Designing an antibody Fv against a Bacteroides DUF4248 protein

The target is a DUF4248 domain-containing protein from an unclassified Bacteroides, and the sequence used may be one domain of it. Its binding site combines helical surfaces with a loop and the chain's C-terminal tail.

Target sequence: MEELTVNRPFVCKSYSKKELAQLYLPYNAESTAMKKFNSWLQESPQLWSRLQEAGVGPCTRYYTATQVQLIVSYLGEPG

Starting antibody Fv: VH: EVQLQQSGAELVRPGALVKLSCKASGFTISGTHIHWVKQRPEQGLELIGWIFIKFEFDIYDPKFQDKASITADTSSNTAYLQLSSLTSEDTAVYYCARGQGRSIGYWGQGTTLTVSS VL: DIKMTQSPSSMSASLGESVTITCKASRDIYRYLSWYQQKPWKSPKTLIYYTDRLFDGVPSRFSGSGSGQDYSLTISSLESDDTATYYCLQHLRGGYTFGSGTKLELK

Folding the sequences together gives this model.
Amino acid sequence: MEELTVNRPFVCKSYSKKELAQLYLPYNAESTAMKKFNSWLQESPQLWSRLQEAGVGPCTRYYTATQVQLIVSYLGEPG
Amino acid sequence: EVQLQQSGAELVRPGALVKLSCKASGFTISGTHIHWVKQRPEQGLELIGWIFIKFEFDIYDPKFQDKASITADTSSNTAYLQLSSLTSEDTAVYYCARGQGRSIGYWGQGTTLTVSS
Amino acid sequence: DIKMTQSPSSMSASLGESVTITCKASRDIYRYLSWYQQKPWKSPKTLIYYTDRLFDGVPSRFSGSGSGQDYSLTISSLESDDTATYYCLQHLRGGYTFGSGTKLELK
Repeated sequence: MEELTVNRPFVCKSYSKKELAQLYLPYNAESTAMKKFNSWLQESPQLWSRLQEAGVGPCTRYYTATQVQLIVSYLGEPG
Repeated sequence: EVQLQQSGAELVRPGALVKLSCKASGFTISGTHIHWVKQRPEQGLELIGWIFIKFEFDIYDPKFQDKASITADTSSNTAYLQLSSLTSEDTAVYYCARGQGRSIGYWGQGTTLTVSS
Repeated sequence: DIKMTQSPSSMSASLGESVTITCKASRDIYRYLSWYQQKPWKSPKTLIYYTDRLFDGVPSRFSGSGSGQDYSLTISSLESDDTATYYCLQHLRGGYTFGSGTKLELK
């Protein structure tokens, strides 16, 4: 059985910021991935304003499933 | 099977308005990115923009901000590209395409638009 | 606003040879780059996404590599069917930019 993780579709559920950032930036260290991912979100004004309305702020540590849906609907699924 | 069926060729006059269609089958457009791409004769590919209708997101390349309007109708599972104030520079093949992850995955067959006086 | 510089603009090669096409982004695109093949009068076909992932049905003689700003597509063991124009695409954020294309002709 060859593997395994490549065949799993992205699941649109709640994630921590750390988890989601690493899914988008798997080749970066965790802290770098979080910083870059945060800047991607904030550099997308259409997305960022919608995320703020949905409760996302600079100190958000976890995203709800709805917030993840907004992110993915704009950026596309990780990978 | 994922398919994107585009409307037939169009021959229009300068200054006119045209609306091109892209009917999806094998998936529901409301939950995907639908991209529109322009290719002038013997030229490269240019992104016009994309729509994600479920969350009412759209993006237009700045060159097309005042030229193009991208919409979708979930009941007919069809995306549309409207082009206004047509000139000879708009003569091109127009592709719709479904997103795949963060990239473009499946492409329609293209619609040829000819703008001629 | 990310600019893509694709080179060469055209090239010729013989059957069985290996060729490499490059794309350079104006900034780090974190491996969010894909490659497309377009034959005359046909729609583009997706070859590779996320730098090095083969799209379904694409033969393994197509391969991608790169990181940061510099990316390449390698086609090994060229076949006559590989005569086409090849495009890269950056898809880092919501705005996407195509390279200008590389026309590959077999001698």

Residues are numbered sequentially along each chain, not by an antibody convention. All structures and effects described here are model predictions, untested by experiment. Each candidate is made from the best design so far, the incumbent, and compared with it.

1. Heavy-chain Phe55 rests against target Gln69, Leu70 and Ser73, and its backbone hydrogen-bonds to target Arg50. Light-chain Arg31 lies against target Tyr27. Does mutating Phe55 to Tyr and Arg31 to Val leave binding intact? No, predicted binding is severely impaired, and the starting design stays. The candidate cannot be placed reliably on the target, so contacts cannot tell us which mutation is responsible.

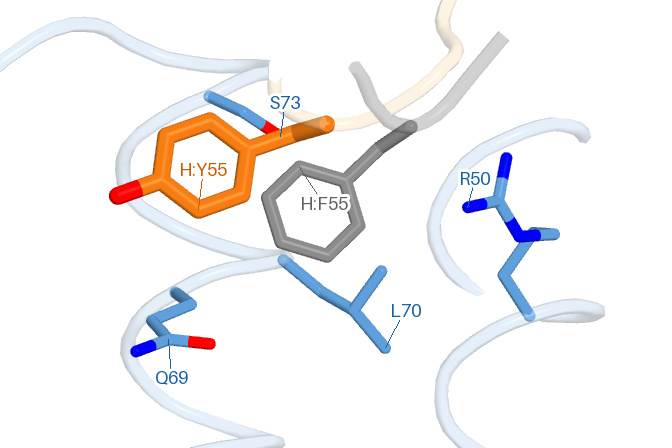
Heavy-chain Phe55 (gray) to Tyr (orange), with target Arg50, Gln69, Leu70 and Ser73 in blue. Dashes in these pictures mark polar contacts in a single prediction; some don't hold up in repeat predictions, and the text doesn't count them.

2. Light-chain Leu92, in CDR-L3, touches target Trp40. Is binding gained or reduced when Leu92 to Tyr accompanies the same heavy-chain Phe55 to Tyr? Gained, in the prediction, and both mutations are carried forward. Each tyrosine keeps its predecessor's contacts, and an aromatic ring may suit Trp40 better than leucine does, though neither mutation can be credited alone. Since Tyr55 is acceptable here, suspicion for the previous result falls on light-chain Val31.

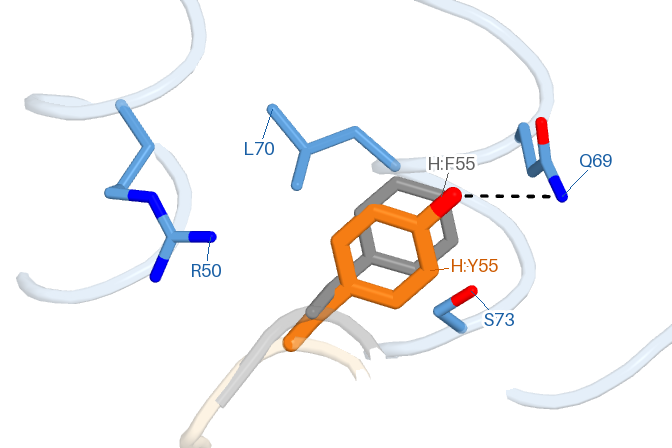
Heavy-chain Phe55 to Tyr, beside target Arg50, Gln69, Leu70 and Ser73.

3. Light-chain Gly94 makes no lasting contact with the target. Were the binder to carry Gly94 to Pro, how would it fare? Likely on par with the incumbent, which is retained. Proline also finds no steady partner, and although some packing elsewhere is lost, CDR-L3 seems to tolerate a stiffer residue here.

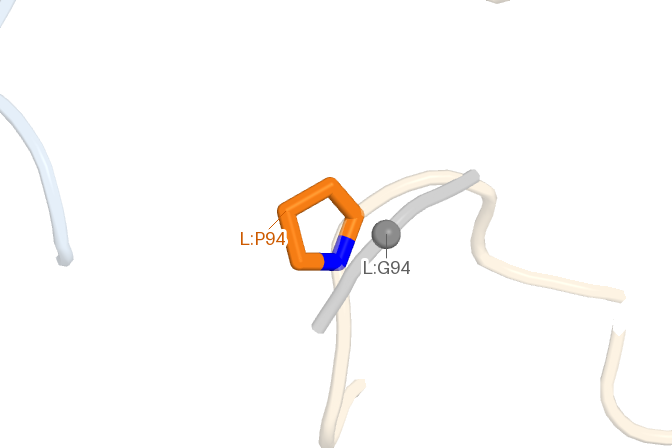
Light-chain Gly94 to Pro, with no target residue near enough to draw.

4. In CDR-H2, heavy-chain Tyr55 meets target Arg50, Gln69, Leu70 and Ser73, while heavy-chain Phe57 spreads across target Gln46, Leu47, Arg50, Leu70, Ser73 and Tyr74. Do Tyr55 to Asn and Phe57 to Met leave binding intact? No, they weaken predicted binding and are dropped. Asn55 loses Gln69, and Met57 keeps only Arg50 and Tyr74. Broad rings probably cover these helices better than smaller or more flexible side chains.

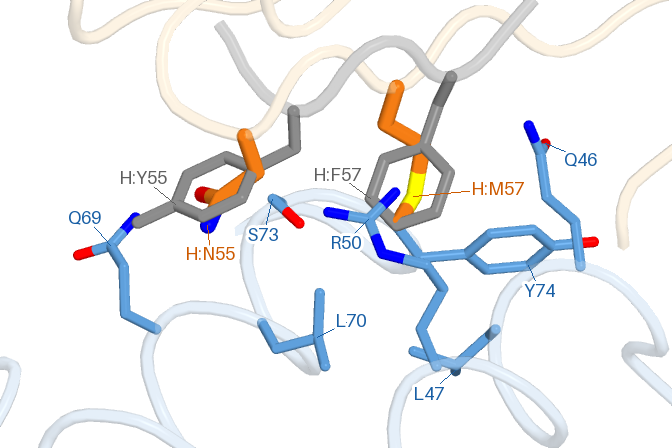
Heavy-chain Tyr55 to Asn and Phe57 to Met, with target Gln46, Leu47, Arg50, Gln69, Leu70, Ser73 and Tyr74.

5. Light-chain Tyr32, in CDR-L1, sits among target Tyr24, Trp40 and Gly79 and hydrogen-bonds to the Tyr24 backbone. Is binding gained or reduced with Tyr32 to Val? Greatly reduced, the model predicts, so tyrosine stays. No dependable bound structure emerges, but valine plausibly lacks both the reach to fill this space and a group to make the bond.

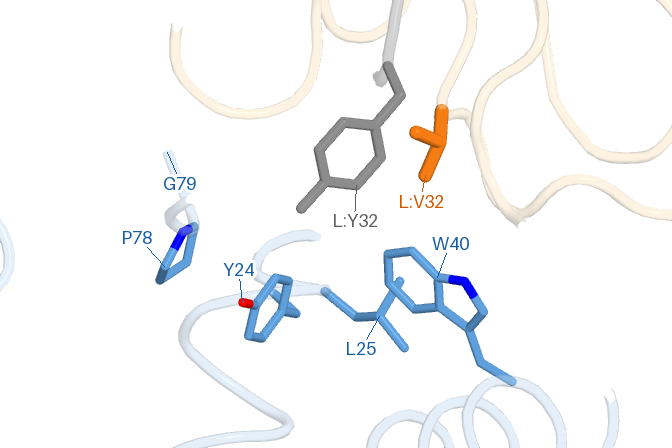
Light-chain Tyr32 to Val, with target Tyr24, Leu25, Trp40, Pro78 and Gly79.

6. Heavy-chain Gly101, in CDR-H3, just grazes target Gly76, Glu77 and Gly79. How would a binder carrying Gly101 to His fare? Likely far worse than the incumbent, so glycine is kept. The candidate's position on the target is uncertain. There may be no room for a ring beside the target's tail, or the antibody loop may need a backbone shape that only glycine adopts easily.

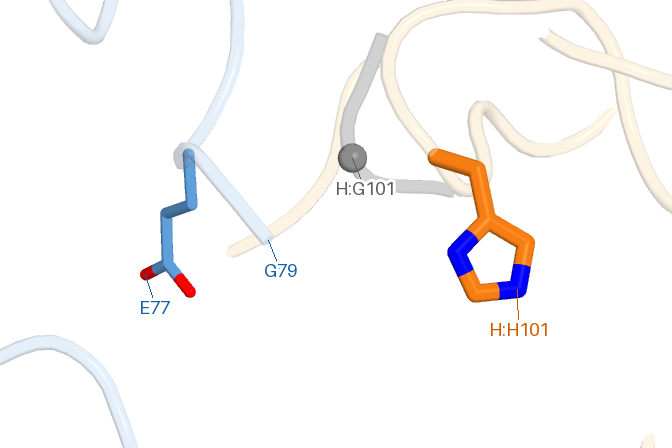
Heavy-chain Gly101 to His, near target Glu77 and Gly79.

7. Light-chain Arg53, in CDR-L2, brushes target Val6, Asn7, Pro78 and Gly79. Does Arg53 to Lys leave binding intact? Yes, predicted binding is essentially untouched, and the incumbent stands. Lysine retains only a faint contact with Gly79. Exchanging one positive side chain for another at the rim probably changes little.

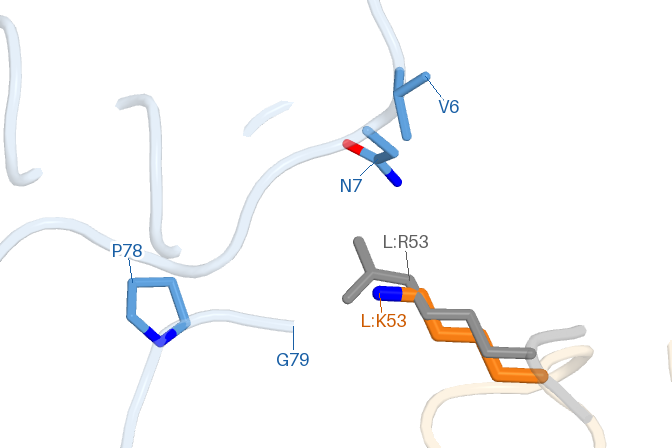
Light-chain Arg53 to Lys, with target Val6, Asn7, Pro78 and Gly79.

8. In the same loop, light-chain Tyr50 leans on target Gly79. Is binding gained or reduced with Tyr50 to Arg? Sharply reduced in the model, and the mutation is discarded. Yet arginine touches target Pro26 and Gly79 and hydrogen-bonds to the target backbone at Tyr24 and Gly79, while light-chain Tyr32 loses its Gly79 contact. These changes hardly explain so large a drop. Perhaps stripping water from the charge costs more than the new bonds repay.

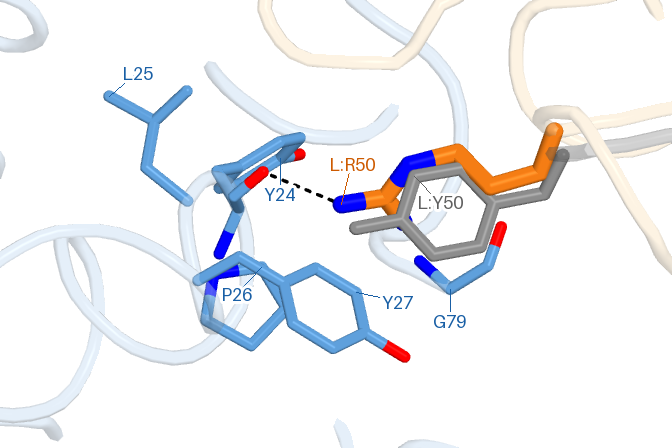
Light-chain Tyr50 to Arg, with target Tyr24, Leu25, Pro26, Tyr27 and Gly79.

9. The backbone of heavy-chain Asp58 hydrogen-bonds to target Gln46, and heavy-chain Ile59 contacts target Gln46 and Tyr74. Were the binder to carry Asp58 to Gly and Ile59 to Asn, how would it fare? Likely much worse than the incumbent, so neither is kept. With no trustworthy complex to inspect, we can only infer that glycine loosens CDR-H2, that asparagine removes nonpolar cover from Tyr74, or both.

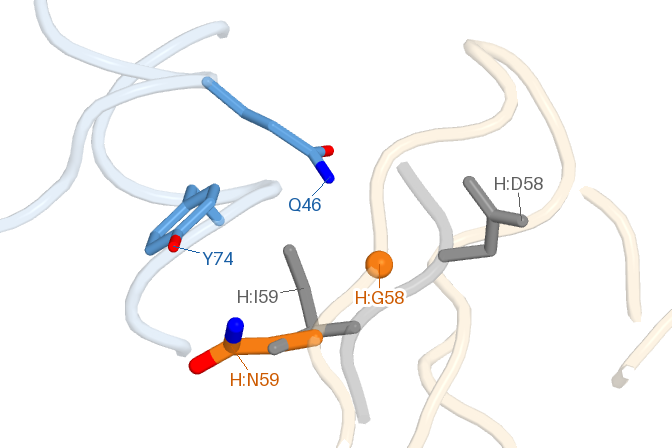
Heavy-chain Asp58 to Gly and Ile59 to Asn, overlaid on the earlier design's pose, with target Gln46 and Tyr74.

10. Light-chain Tyr92 lies against target Trp40. Does Tyr92 to Val leave binding intact? No, it impairs modelled binding, and tyrosine remains. Valine still reaches Trp40, but neighboring light-chain Arg93 no longer does. A small branched side chain probably covers the tryptophan less well, and a new salt bridge from light-chain Asp28 to target Lys36 does not appear to compensate.

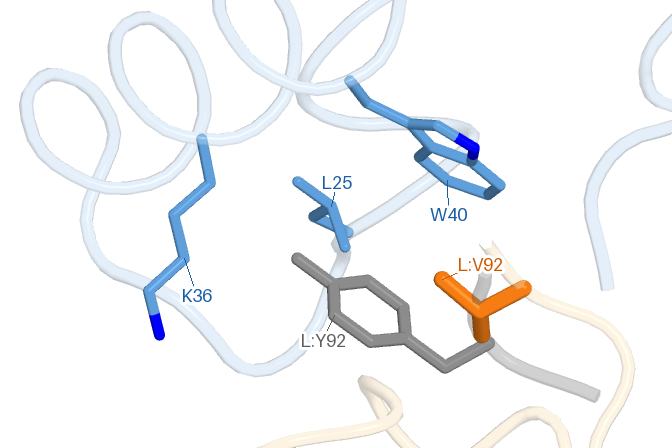
Light-chain Tyr92 to Val, with target Leu25, Lys36 and Trp40.

11. At that same contact with target Trp40, is binding gained or reduced with light-chain Tyr92 to Arg? Reduced, by prediction, leaving the incumbent in place. Arginine touches Trp40, bonds to it through its own backbone and forms a salt bridge with target Glu43, while some packing elsewhere slips. Together with the valine result, this suggests that an aromatic face matters more here than added polar links.

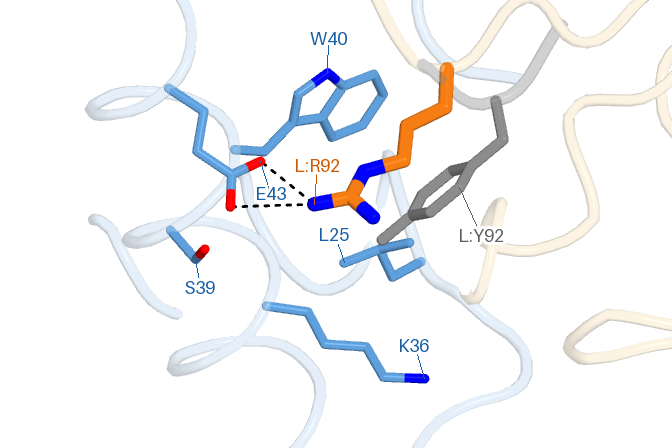
Light-chain Tyr92 to Arg, with target Leu25, Lys36, Ser39, Trp40 and Glu43.

12. Heavy-chain Phe52 covers target Ser73, and light-chain Arg31 rests on target Tyr27. How would the binder fare with Phe52 to Ile and Arg31 to Gln? Likely far worse than the incumbent, and both are set aside. No convincing bound arrangement is found. Both candidates that replace Arg31 have now ended this way, hinting that its contact with the Tyr27 ring matters, although losing Phe52 could also account for this result.

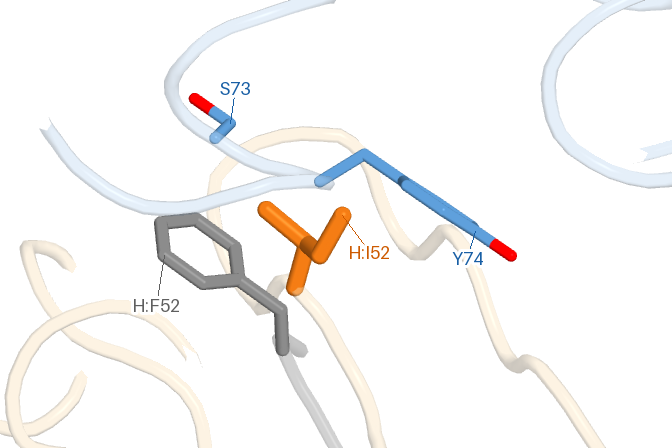
Heavy-chain Phe52 to Ile, beside target Ser73 and Tyr74.

13. Light-chain Arg93 touches target Trp40, hydrogen-bonds to target Ser39 and forms a salt bridge with target Glu43. Does Arg93 to Pro leave binding intact? Yes, and it improves predicted binding, making this candidate the incumbent. Proline gives up both polar links but stays against Trp40, and light-chain Tyr92 gains a hydrogen bond to that tryptophan. Proline may hold CDR-L3 in a suitable shape, a benefit that could outweigh the polar contacts of a flexible arginine.

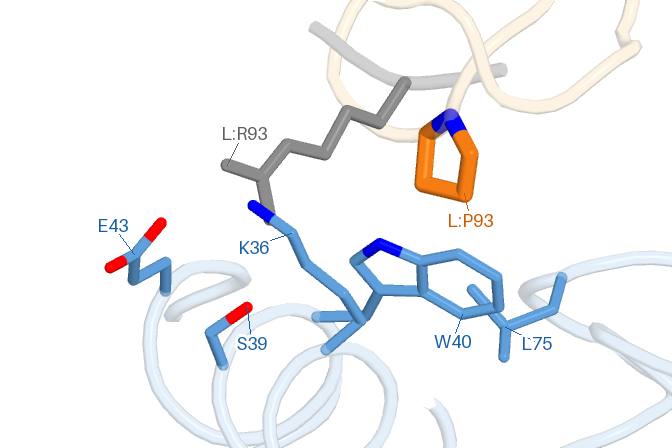
Light-chain Arg93 to Pro, with target Lys36, Ser39, Trp40, Glu43 and Leu75.

14. Heavy-chain Trp50 presses on target Tyr74, whereas light-chain Asp56 has no consistent target partner. Is binding gained or reduced with Trp50 to Phe and Asp56 to Asn? Computed binding is greatly reduced, and neither is adopted. Phe50 scarcely reaches Tyr74, Asn56 still has no partner, and light-chain Tyr30 loses a hydrogen bond to target Lys36. The smaller ring is the likelier cause, though it is not tested alone.

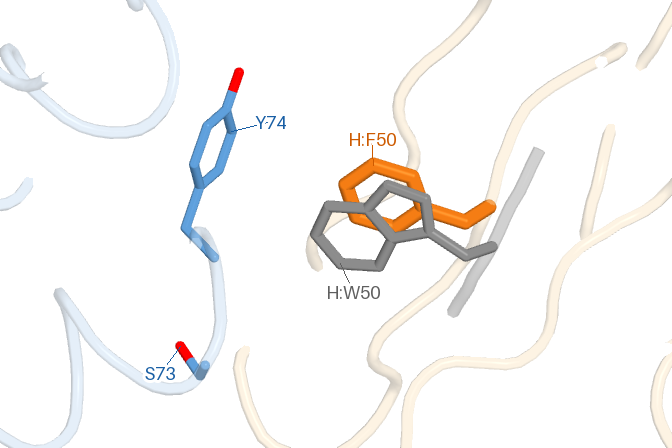
Heavy-chain Trp50 to Phe, beside target Ser73 and Tyr74.

15. Heavy-chain Arg102, in CDR-H3, hydrogen-bonds to the backbone of target Leu75. Were the binder to carry Arg102 to Gln, how would it fare? Likely worse than the incumbent, so arginine stays. Glutamine settles against target Tyr24, Leu75 and Gly76 but lacks that bond. A long, positive side chain may better suit the backbone carbonyls exposed where this helix ends.

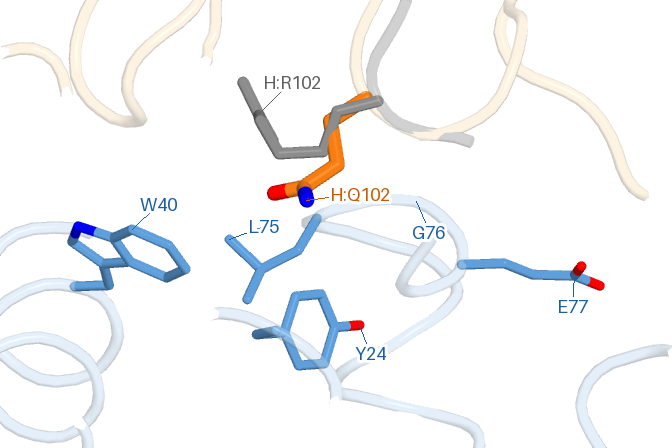
Heavy-chain Arg102 to Gln, with target Tyr24, Trp40, Leu75, Gly76 and Glu77.

16. Heavy-chain Asp58 now only skims target Gln46. Light-chain Tyr30 contacts target Leu25, Asn28 and Lys36, hydrogen-bonding to the lysine. Do Asp58 to Ile and Tyr30 to Asp leave binding intact? Yes, predicted binding improves, and both enter the incumbent. Ile58 restores the backbone hydrogen bond to Gln46. Asp30 keeps the Leu25 contact, hydrogen-bonds to Asn28 and forms a salt bridge with Lys36, while light-chain Arg53 gains a bond to the backbone of target Val6. Charge pairing is a plausible contributor, but the two mutations' shares cannot be separated.

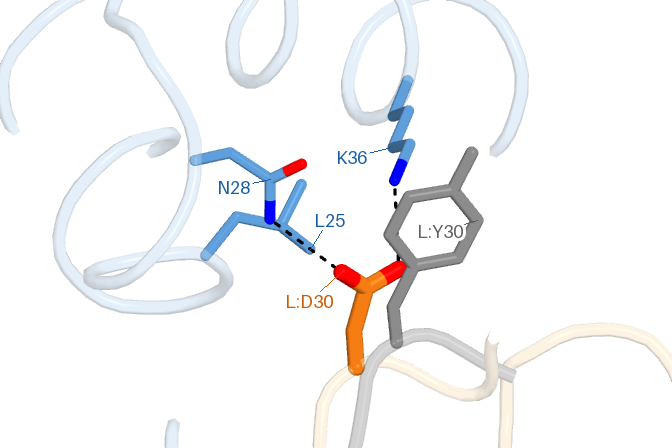
Light-chain Tyr30 to Asp, with target Leu25, Asn28 and Lys36.

17. Light-chain Tyr32 still touches target Trp40 and bonds to the backbone of target Tyr24. Is binding gained or reduced with Tyr32 to Phe? Reduced, according to the model, so tyrosine is retained. Phenylalanine keeps the Trp40 contact but cannot make the hydrogen bond. The penalty is milder than valine's earlier one, suggesting that ring and hydroxyl each contribute.

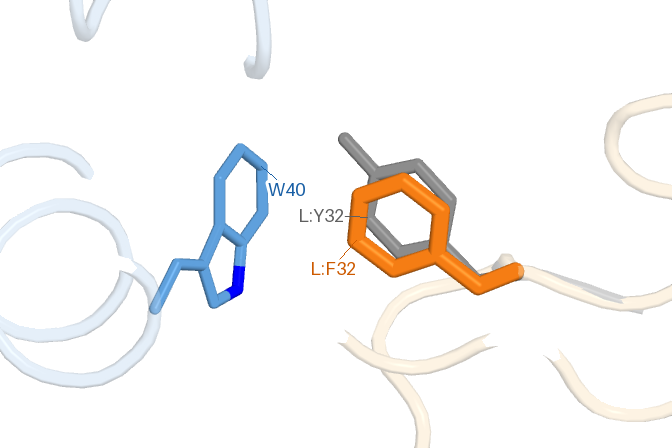
Light-chain Tyr32 to Phe beside target Trp40, with the old binder overlaid on the new pose.

The best design overall is candidate 16, which is predicted to bind far better than the start and has a confidently modelled interface. It carries heavy-chain Phe55 to Tyr and Asp58 to Ile, with light-chain Tyr30 to Asp, Leu92 to Tyr and Arg93 to Pro.

Final antibody Fv: VH: EVQLQQSGAELVRPGALVKLSCKASGFTISGTHIHWVKQRPEQGLELIGWIFIKYEFIIYDPKFQDKASITADTSSNTAYLQLSSLTSEDTAVYYCARGQGRSIGYWGQGTTLTVSS VL: DIKMTQSPSSMSASLGESVTITCKASRDIDRYLSWYQQKPWKSPKTLIYYTDRLFDGVPSRFSGSGSGQDYSLTISSLESDDTATYYCLQHYPGGYTFGSGTKLELK

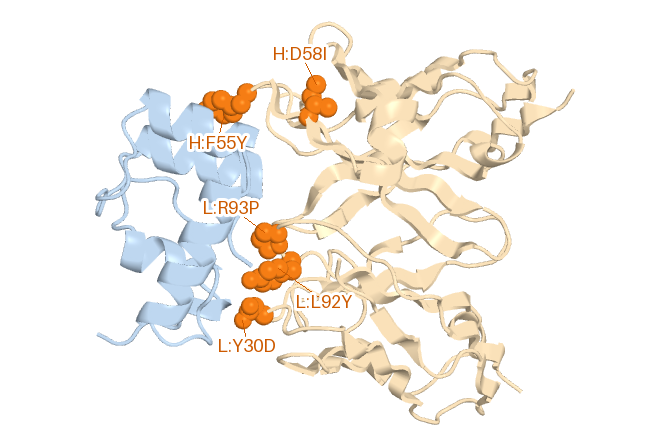
The final complex, with the target pale blue, the binder pale orange and side chains that differ from the start as orange spheres.

What does this target want from a binder? The predictions favor aromatic cover over two patches. On the helical face around target Leu70, Ser73 and Tyr74, that comes from heavy-chain Trp50, Phe52, Tyr55 and Phe57, supported by nonpolar Ile59 and the backbone of Ile58, though all the evidence there comes from paired mutations. Around target Trp40, single mutations support light-chain tyrosines at 32 and 92 and proline at 93.

The favored polar contacts are specific: the hydroxyl of light-chain Tyr32 to the target's Tyr24 backbone, heavy-chain Arg102 to its Leu75 backbone and, less certainly, light-chain Asp30 to its Lys36. The predictions also favor keeping heavy-chain Gly101 and light-chain Tyr50 beside the target's tail, and probably light-chain Arg31 against target Tyr27. They argue against shrinking the rings on the two main patches, adding bulk at heavy-chain 101, or trading light-chain Tyr50 or Tyr92 for arginine, even when that trade brings new hydrogen bonds or a salt bridge.